# Nanobody recognition of a Selenomonas PAS domain-containing protein

The target is a PAS domain-containing protein from Selenomonas sp.

Target sequence (possibly a single domain): MHQADGRILYANDALVTLFGCKTAEAFRTFSKGKASTLIHPDDKARVKAALAAQSSAKDTTATTRCRIVTQDGTTKHVCIITRQVPDEERGVVSYSVIVEEENMA

Starting nanobody, numbered sequentially along the chain: QVQLQESGGGLVQTGGSLRLSCKASGRLSDGYLVAWSRQAPGKQREFVASIYWGDGNAYYSGSVKGRFTVSRDNAKETVYLQMNDLKPEDSAVYYCAAYNPALAFLFGPDEYYWGRGTQVTVSS

A model of the two together, with the target as the first chain:
């Protein structure tokens, strides 16, 4: 998933399917183009605080774990790995990998 | 809470120089990026240059590379954009923004702090 200004620029088929969407357009409508829409409401403040604590000019990779909410309202546990990369047209672009984590207990 | 204020805009002739300032009213953390963007009438806003607050690593758009230099003064909580060899196509309103890229990824536009903009006009 690629983002600039916090808007989703690109989502691959695996990401679309993870959220229970049938097409990239359905995913874009569901997310309203914003990654924060995808995070479980009760996890948003914690995720924000965790990412702020991880922030470093030298470490452009951030990792966080949270719940996401799919299109049908199902929650899933994921690990989000985000990397910021300079881009001559957009400044800094975020790339992310979202990995579903199964509860192993 | 951070507020940003740009200054230093004005009218300059082709080939001239200007230095823009972006002063922050609050403390920026080391993970924050301060970015200059610009918007000319009828065009989309475009990236100009950015600098990490913590270590001063700077990045430039292709259109300004070699002509513009971004720098910071942590003690004054200020970022500068030195613009040399100005061309008429550099005429625009220049905005500074401060944001943590990791937060902006997930939480979008609300995580940006924006200045009001300063006009740069380059005459031929």
């Amino acid at each position: 998933m690629h983002q600039a200004d916090g808007r989703i620029l690109y989502a691959n088929d695996a990401l679309v399917t993870l959220f229970g969407c049938k097409t990239a357009e359905a995913f874009r409508t569901f997310s309203k183009g914003k990654a924060s829409t995808l995070i479980h409401p009760d996890d948003k403040a914690r995720v924000k605080a965790a990412l702020a604590a991880q922030s470093s000019a030298k470490d452009t990779t951030a990792t966080t774990r949270c719940r996401i909410v799919t299109q049908d309202g199902t929650t899933k546990h994921v690990c989000i790995i985000t990397r910021q990369v300079p881009d001559e047209e957009r400044g800094v672009v975020s790339y992310s990998v979202i990995v579903e984590e199964e509860n192993m207990a | 809470q951070v507020q940003l204020q740009e200054s230093g805009g004005g009218l300059v002739q082709t080939g001239g120089s200007l230095r823009l300032s972006c002063k922050a009213s609050g403390r920026l953390s080391d993970g924050y990026l301060v970015a200059w963007s610009r918007q000319a009438p009828g065009k989309q806003r475009e990236f100009v240059a950015s600098i990490y607050w913590g270590d001063g690593n700077a990045y430039y758009s292709g259109s300004v590379k070699g002509r513009f230099t971004v720098s910071r003064d942590n003690a004054k909580e200020t970022v500068y954009l030195q613009m040399n060899d100005l061309k008429p196509e550099d005429s625009a309103v220049y905005y500074c923004a401060a944001y943590n890229p990791a937060l902006a990824f997930l939480f979008g536009p609300d995580e940006y702090y924006w200045g009001r903009g300063t006009q740069v006009t380059v005459s031929s």

All structures and binding effects here are model predictions, untested by any assay.

## 1. P101D/A104Q

With P101D/A104Q, predicted binding is reduced, and the starting design remains the parent. In the parent's CDR3, Pro101 rests against target Gln84 and Ala104 grazes target Gly6. The candidate has no reliable pose, so lost proline rigidity and crowding by glutamine are only possible explanations.

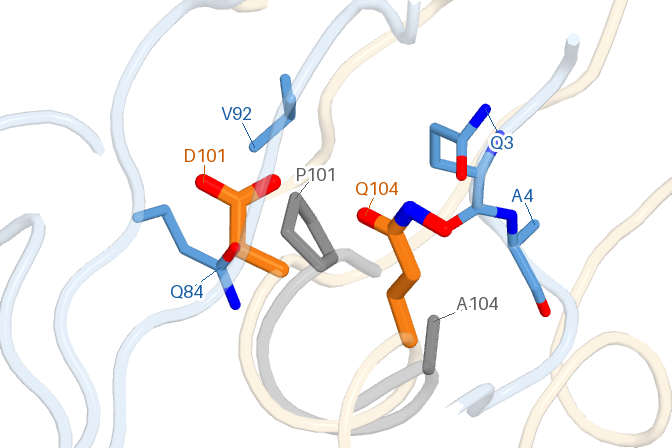
P101D/A104Q near target Gln3, Ala4, Gln84 and Val92, with old side chains gray, new ones orange and target residues blue. Only one of the repeated predictions is pictured each time, with dashes for its possible hydrogen bonds; the text counts only contacts that most of the models share.

## 2. L33M/Y112K

L33M/Y112K leaves predicted binding essentially unchanged, and the parent stays. In CDR1, methionine covers target Val92 as leucine did. In CDR3, Lys112 replaces tyrosine's packing on target Asp5 with a salt bridge. Either both changes are near neutral or their effects cancel.

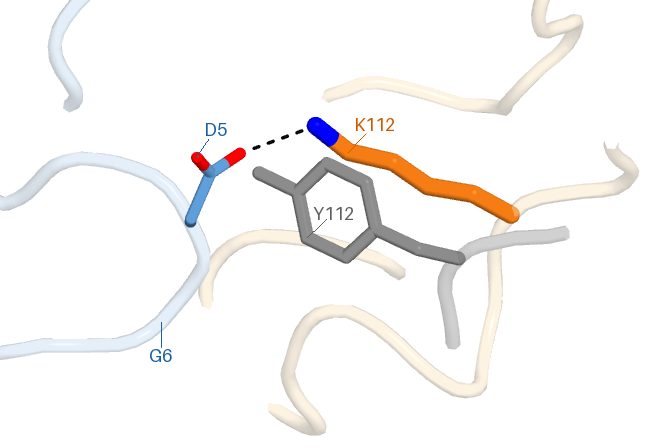
Y112K beside target Asp5 and Gly6.

## 3. G31N/F105D

G31N/F105D comes out ahead in the prediction and becomes the parent. In CDR1, where glycine hardly reached the target, Asn31 hydrogen-bonds to the target's Gln54 backbone and packs against Ser55.

In CDR3, Phe105 lay against target Gln3, Thr82, Ser94 and Ser96. Asp105 instead hydrogen-bonds to the backbones of target Asp5, Gly6 and Ser94, and to the Ser94 side chain. These bonds may offset the nearby like charge of Asp5 and a lost salt bridge from binder Lys65 to target Glu88, though this candidate cannot separate the two changes.

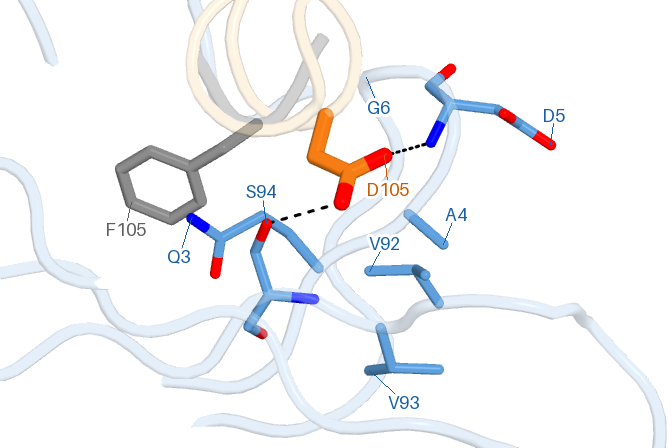
F105D among target Gln3, Ala4, Asp5, Gly6 and Ser94.

## 4. Y52G/Y112N

Predicted binding is reduced by Y52G/Y112N, which is set aside. Tyr52 in CDR2 only brushed target Gln84, and glycine makes no lasting contact. Asn112 loses the hydrogen bond that tyrosine makes to target Asp5 in this parent. The pose shifts and binder Asp105 loses its bond to the Asp5 backbone, suggesting that one or both tyrosines help position the nanobody.

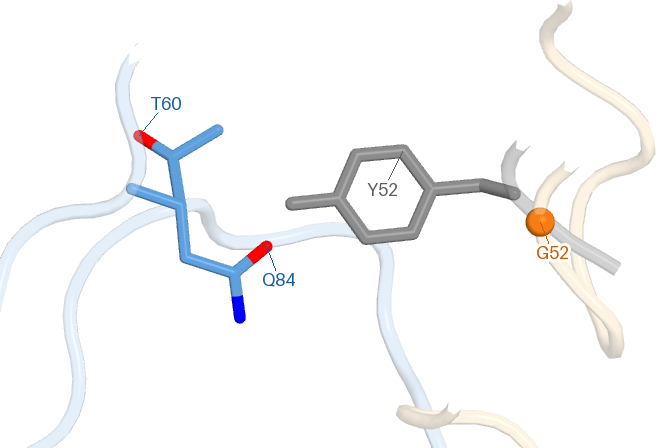
Y52G near target Thr60 and Gln84.

## 5. F107W/G108N

F107W/G108N falls far behind the parent in the prediction and yields no dependable pose. In the parent's CDR3, Phe107 nestles among target Ser36, Ile39, Lys44, Val47 and Lys48, while Gly108 skims target Asp5 and Gly6. Tryptophan may be too large, or the loop may need glycine's flexibility.

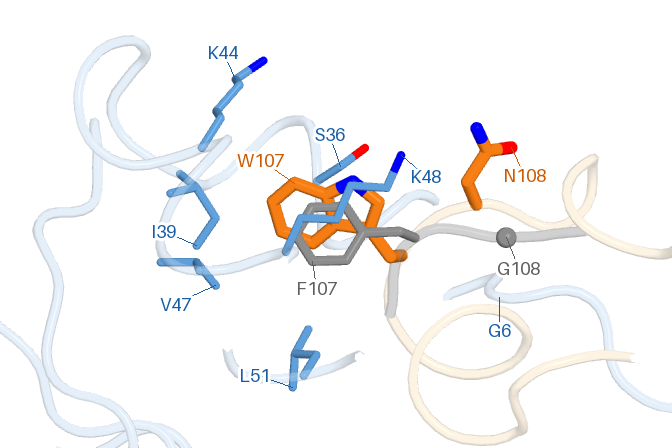
F107W/G108N with target Gly6, Ser36, Ile39, Lys44, Val47 and Lys48.

## 6. L106Q

L106Q improves predicted binding and is carried forward. Like leucine, this CDR3 glutamine packs against target Ala35 and Ile39 and keeps a backbone hydrogen bond with target Ser36. It also bonds to the Ala35 backbone. The gain probably comes from adding a polar tip while preserving the packing.

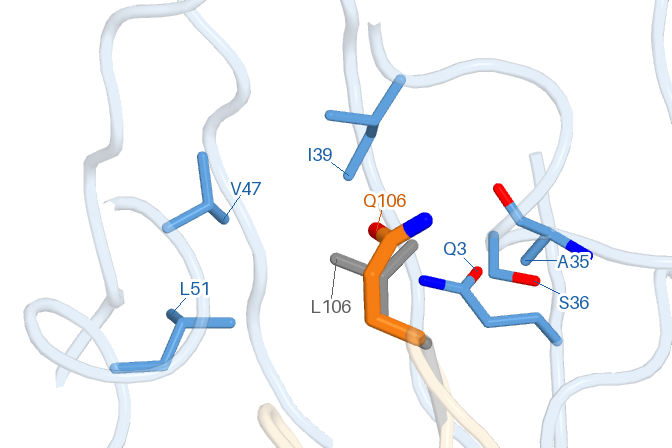
L106Q beside target Ala35, Ser36 and Ile39.

## 7. D55Q/F107Y

With D55Q/F107Y, predicted binding is greatly reduced, so the parent stands. In CDR2, Gln55 keeps aspartate's contact with target Lys58 and adds Ala57, but gives up the negative charge. Tyr107 retains target Ser36 and Lys48 while losing Ile39, Lys44 and Val47, and binder Gln106 loses its bond to target Ala35. A hydroxyl may fit poorly against this largely nonpolar patch, although D55Q could share the cost.

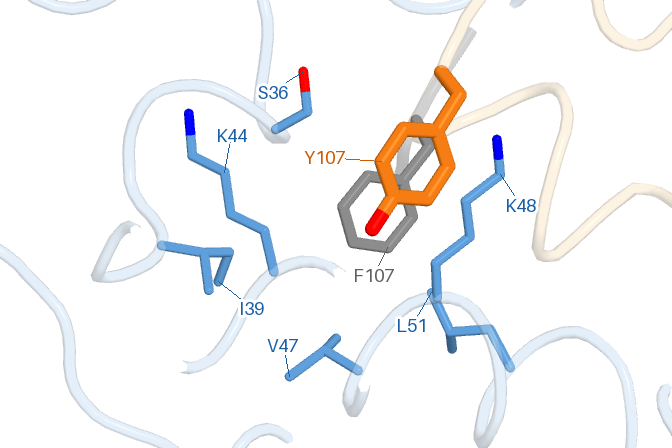
F107Y with target Ser36, Ile39, Lys44, Val47 and Lys48.

## 8. D105F

Restoring phenylalanine with D105F sharply reduces predicted binding, and Asp105 stays. The ring packs against target Gln84, Val92, Val93 and Ser94, and the backbone bond to target Gly6 survives, but the bonds to target Asp5 and Ser94 disappear. This lone change shows that the prediction prefers aspartate in this parent, probably because those polar groups need a hydrogen-bonding partner.

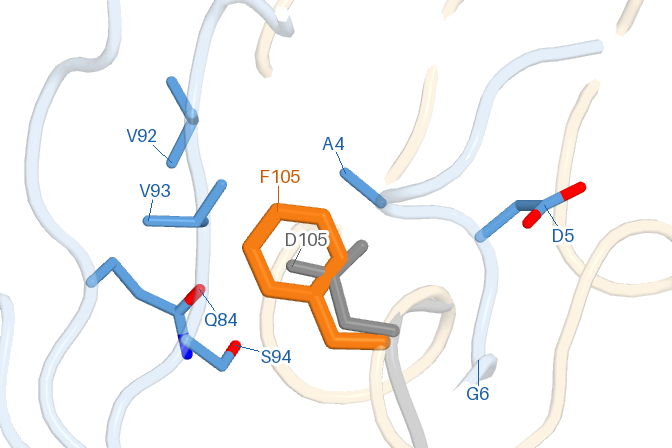
D105F among target Asp5, Gly6, Gln84, Val92, Val93 and Ser94.

## 9. Y52Q/Y59F

Y52Q/Y59F comes out far behind in the prediction and is dropped. In the parent's CDR2, Tyr52 lightly touches target Gln84 and Val92, and Tyr59 lies against target Gly91 and Val92. The candidate removes the ring from the first and the hydroxyl from the second, but no reliable pose shows which matters.

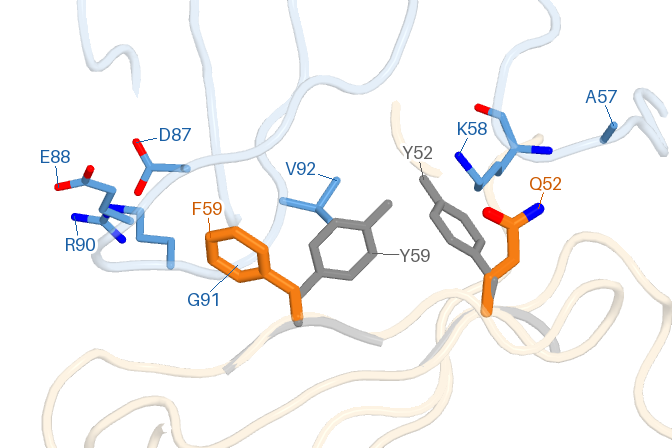
Y52Q/Y59F laid onto the parent's pose, near target Lys58, Arg90, Gly91 and Val92.

## 10. Y52Q/P101T

Predicted binding also drops steeply with Y52Q/P101T, leaving the parent in place. Binder Tyr52 and Pro101 both border target Gln84, and the model cannot place the candidate with confidence. Y52Q is shared with the previous candidate, which makes it a suspect, but threonine could also loosen a loop that proline restrains.

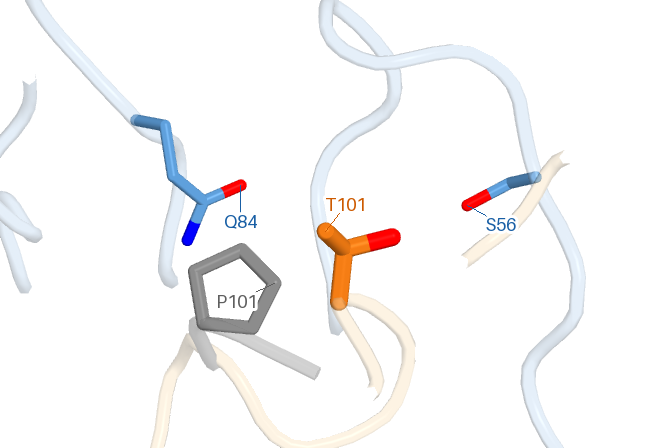
P101T laid onto the parent's pose, near target Ser56 and Gln84.

## 11. E111D/Y112N

E111D/Y112N reduces predicted binding and is not kept. In CDR3, the shorter Asp111 preserves glutamate's salt bridge to target Lys48, whereas Asn112 loses tyrosine's bond to target Asp5 and finds no steady partner. As in candidate 4, asparagine may be too short, though it is never tested alone.

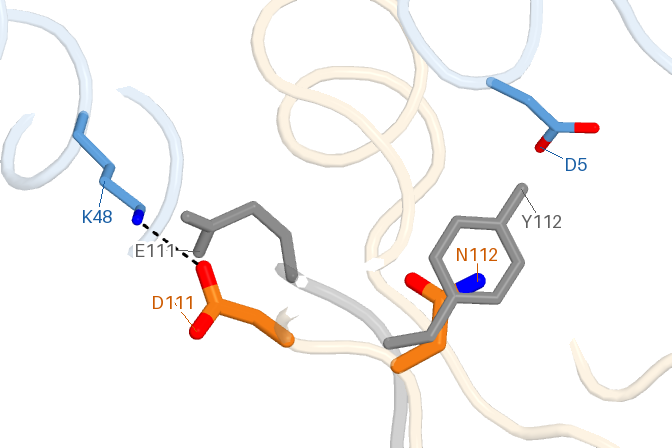
E111D/Y112N with target Asp5 and Lys48.

## 12. L103M/D105L

The prediction puts L103M/D105L behind the parent, which is retained. In CDR3, Met103 keeps leucine's contacts with target Lys48 and Leu51 and adds Ala52. Leu105 packs against target Val92 and Ser94 but loses aspartate's bonds to target Asp5 and Ser94. The resemblance to D105F makes this the likelier source of the loss.

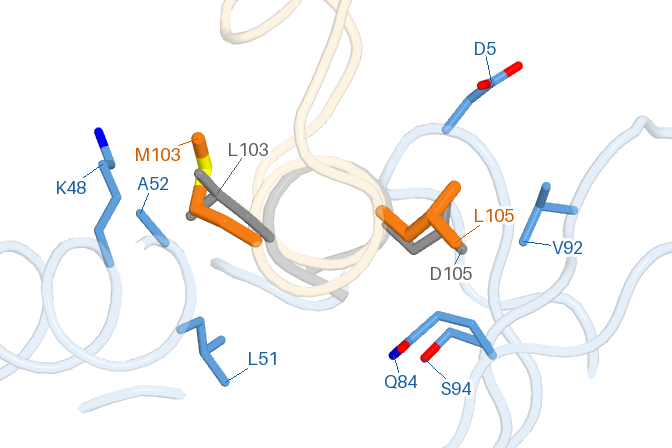
L103M/D105L with target Asp5, Lys48, Leu51, Ala52, Val92 and Ser94.

## 13. Y52V/Y59W

With Y52V/Y59W, predicted binding is much reduced, and the candidate is discarded. Valine removes the binder's ring near target Gln84, while tryptophan enlarges the one against target Gly91 and Val92. No trustworthy pose emerges, so the cause remains open.

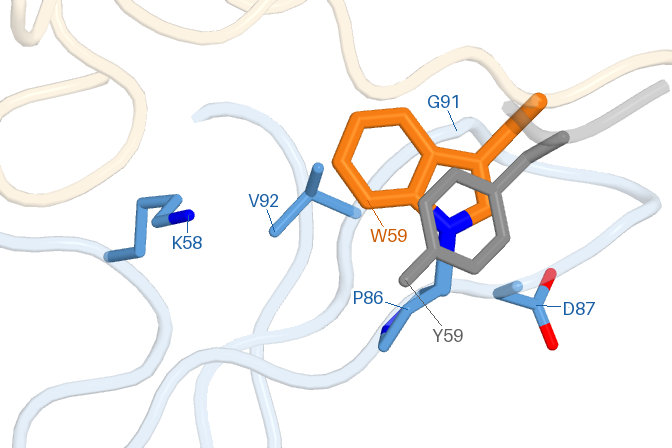
Y59W near target Pro86, Gly91 and Val92.

## 14. L103V/A104I

L103V/A104I comes out behind in the prediction, and the parent holds. Val103 keeps target Leu51 and gains Ala52, but no longer reaches Lys48. Ile104 makes the same backbone bond to target Gly6 as alanine, with no added packing. The shorter reach at 103 may matter, as may placing two beta-branched residues side by side in the loop.

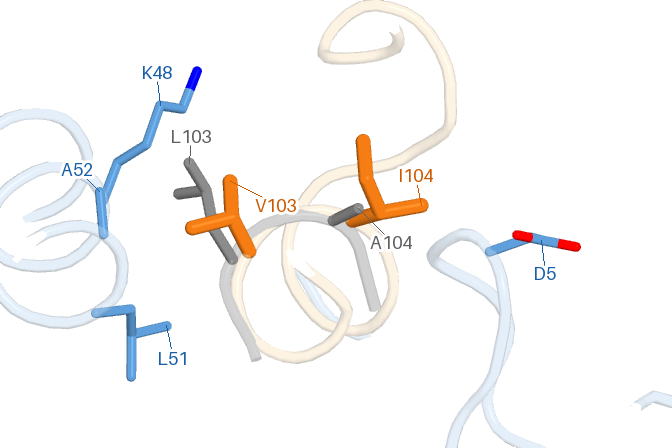
L103V/A104I with target Asp5, Lys48, Leu51 and Ala52.

## 15. S29F/D30Y

Predicted binding is improved by S29F/D30Y, the new parent. The old CDR1 side chains scarcely met the target. Now Phe29 packs against target Ser55 and Ser56, while Tyr30 lies against target Ser56 and Lys58 and forms a backbone hydrogen bond with Ser55. Binder Asn31, Tyr32 and Asn100 also gain contacts with Ser55. Together, the rings seem to settle CDR1 onto the end of this target helix.

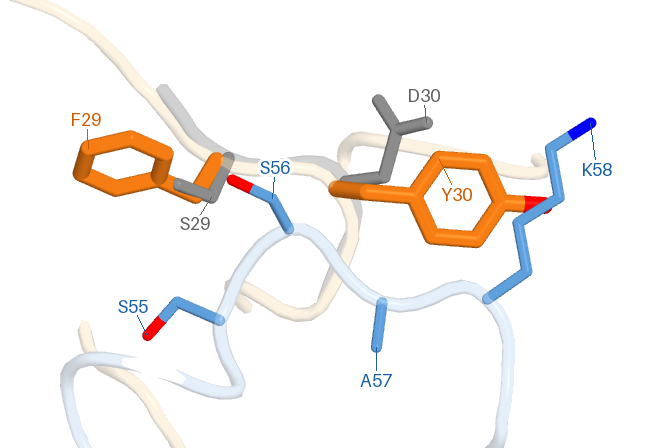
S29F/D30Y along target Ser55, Ser56, Ala57 and Lys58.

## 16. L103I/F107M

L103I/F107M greatly reduces predicted binding and is not adopted. Ile103 keeps target Lys48 and Leu51 and adds Ala52, but Met107 abandons phenylalanine's site and merely grazes Lys48. The pose shifts, and binder Phe29 and Tyr30 lose packing. The vacated site suggests that a flexible hydrophobic chain cannot stand in for the ring, though L103I may contribute.

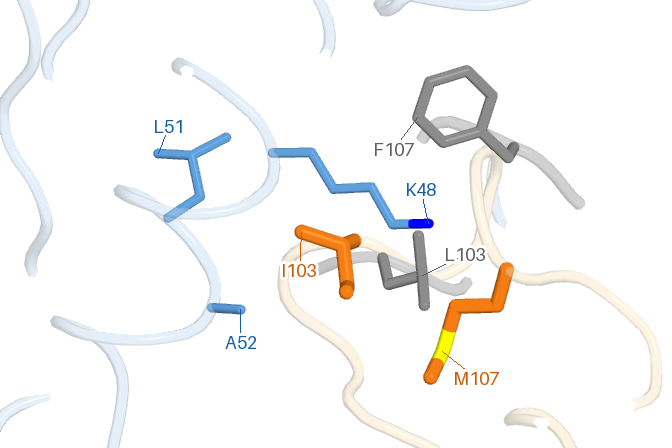
L103I/F107M near target Lys48, Leu51 and Ala52, with the parent laid onto the new pose.

## 17. D105Q

D105Q lands far behind in the prediction, so aspartate remains. Glutamine still bonds to the backbones of target Asp5 and Gly6 and adds that of Val92, but loses the bonds to Ser94. Binder Ala104 also loses its bond to target Gly6, and binder Tyr59 leaves target Gly91 and Val92, as it does with phenylalanine or leucine at 105. Polarity alone appears insufficient: the site seems to suit a short carboxylate.

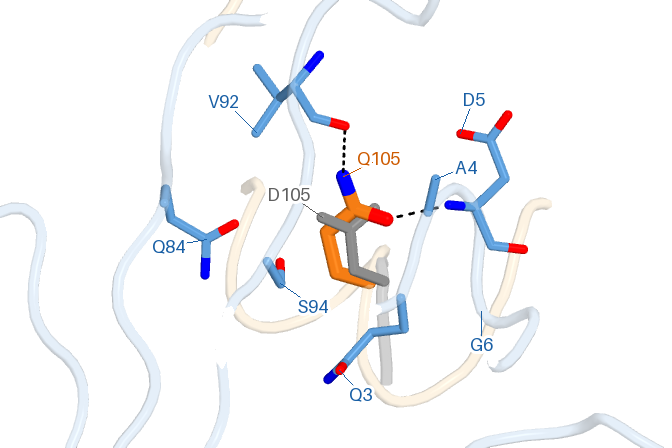
D105Q among target Ala4, Asp5, Gly6, Val92 and Ser94.

## 18. G108F

With G108F, predicted binding is heavily reduced, and the parent is kept. Glycine lay near target Asp5 and Gly6, but Phe108 settles on target Lys44, Val47 and Lys48, previously covered by binder Phe107. That ring now meets target Ala35 and Ile80, the pose shifts, and CDR1 loses contacts. The new packing apparently comes at the expense of the loop's overall fit.

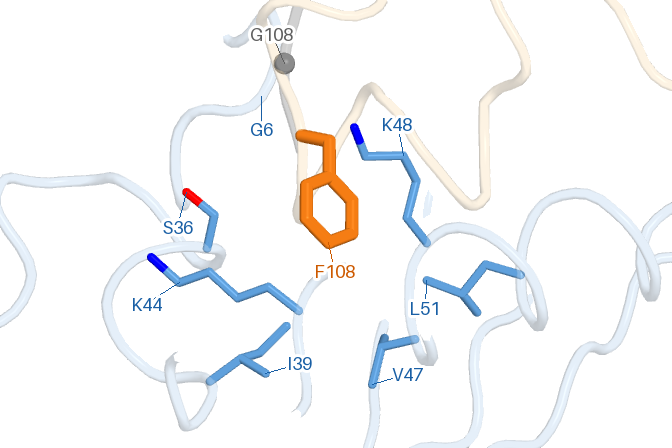
G108F with target Gly6, Lys44, Val47 and Lys48.

## 19. F29Y/Y112K

F29Y/Y112K comes out ahead in the prediction and is retained. Tyr29 keeps phenylalanine's contact with target Ser55 but not Ser56, and Lys112 replaces a hydrogen bond to target Asp5 with a salt bridge. Charge pairing is a plausible benefit, yet Y112K brought no net gain alongside L33M, so neither change can take sole credit.

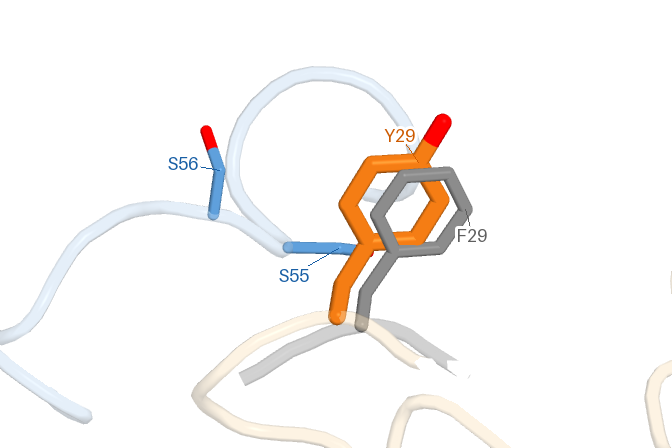
F29Y beside target Ser55 and Ser56.

## The final design

Candidate 19 is the best overall, carrying S29Y/D30Y/G31N/F105D/L106Q/Y112K. Its predicted binding is greatly improved over the start, and its interface is modelled with confidence.

Final sequence: QVQLQESGGGLVQTGGSLRLSCKASGRLYYNYLVAWSRQAPGKQREFVASIYWGDGNAYYSGSVKGRFTVSRDNAKETVYLQMNDLKPEDSAVYYCAAYNPALADQFGPDEKYWGRGTQVTVSS

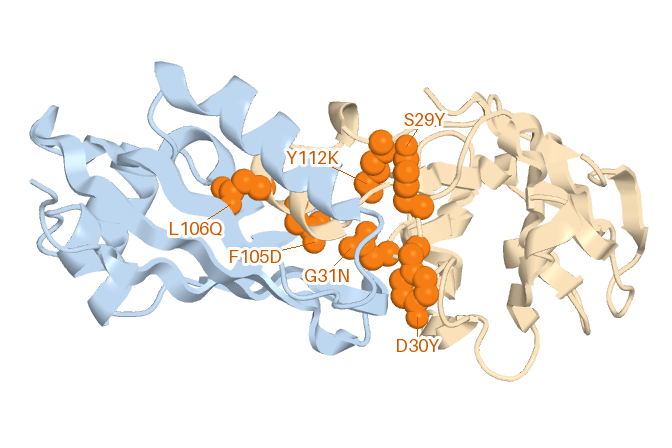
The whole final complex, with the target pale blue, the binder pale orange and the side chains that differ from the start as orange spheres.

## What this target wants from a binder

The predictions favor a CDR3 that combines well-placed hydrogen bonds with close packing. The firmest evidence, from single changes, supports binder Asp105 against target Asp5 and Ser94, Gln106 against target Ala35, and Gly108 over a bulky ring. Paired changes point to binder Phe107 on the patch around target Ile39 and Val47, and Leu103 across target Lys48 and Leu51. Complementary charges complete the loop, with binder Glu111 facing target Lys48 and Lys112 facing target Asp5.

In CDR1, the predictions favor aromatic residues at 29 and 30, followed by Asn31, gathered around target Gln54 to Lys58, although their individual contributions are unresolved.

They disfavor hydrophobic or longer residues at binder position 105, even when these make new contacts. Every candidate that replaces binder Tyr52, Tyr59, Pro101, Leu103, Ala104 or Phe107, or puts asparagine at 112, also comes out behind in the prediction. Each of those carries a second change, so these substitutions call for caution without being individually ruled out.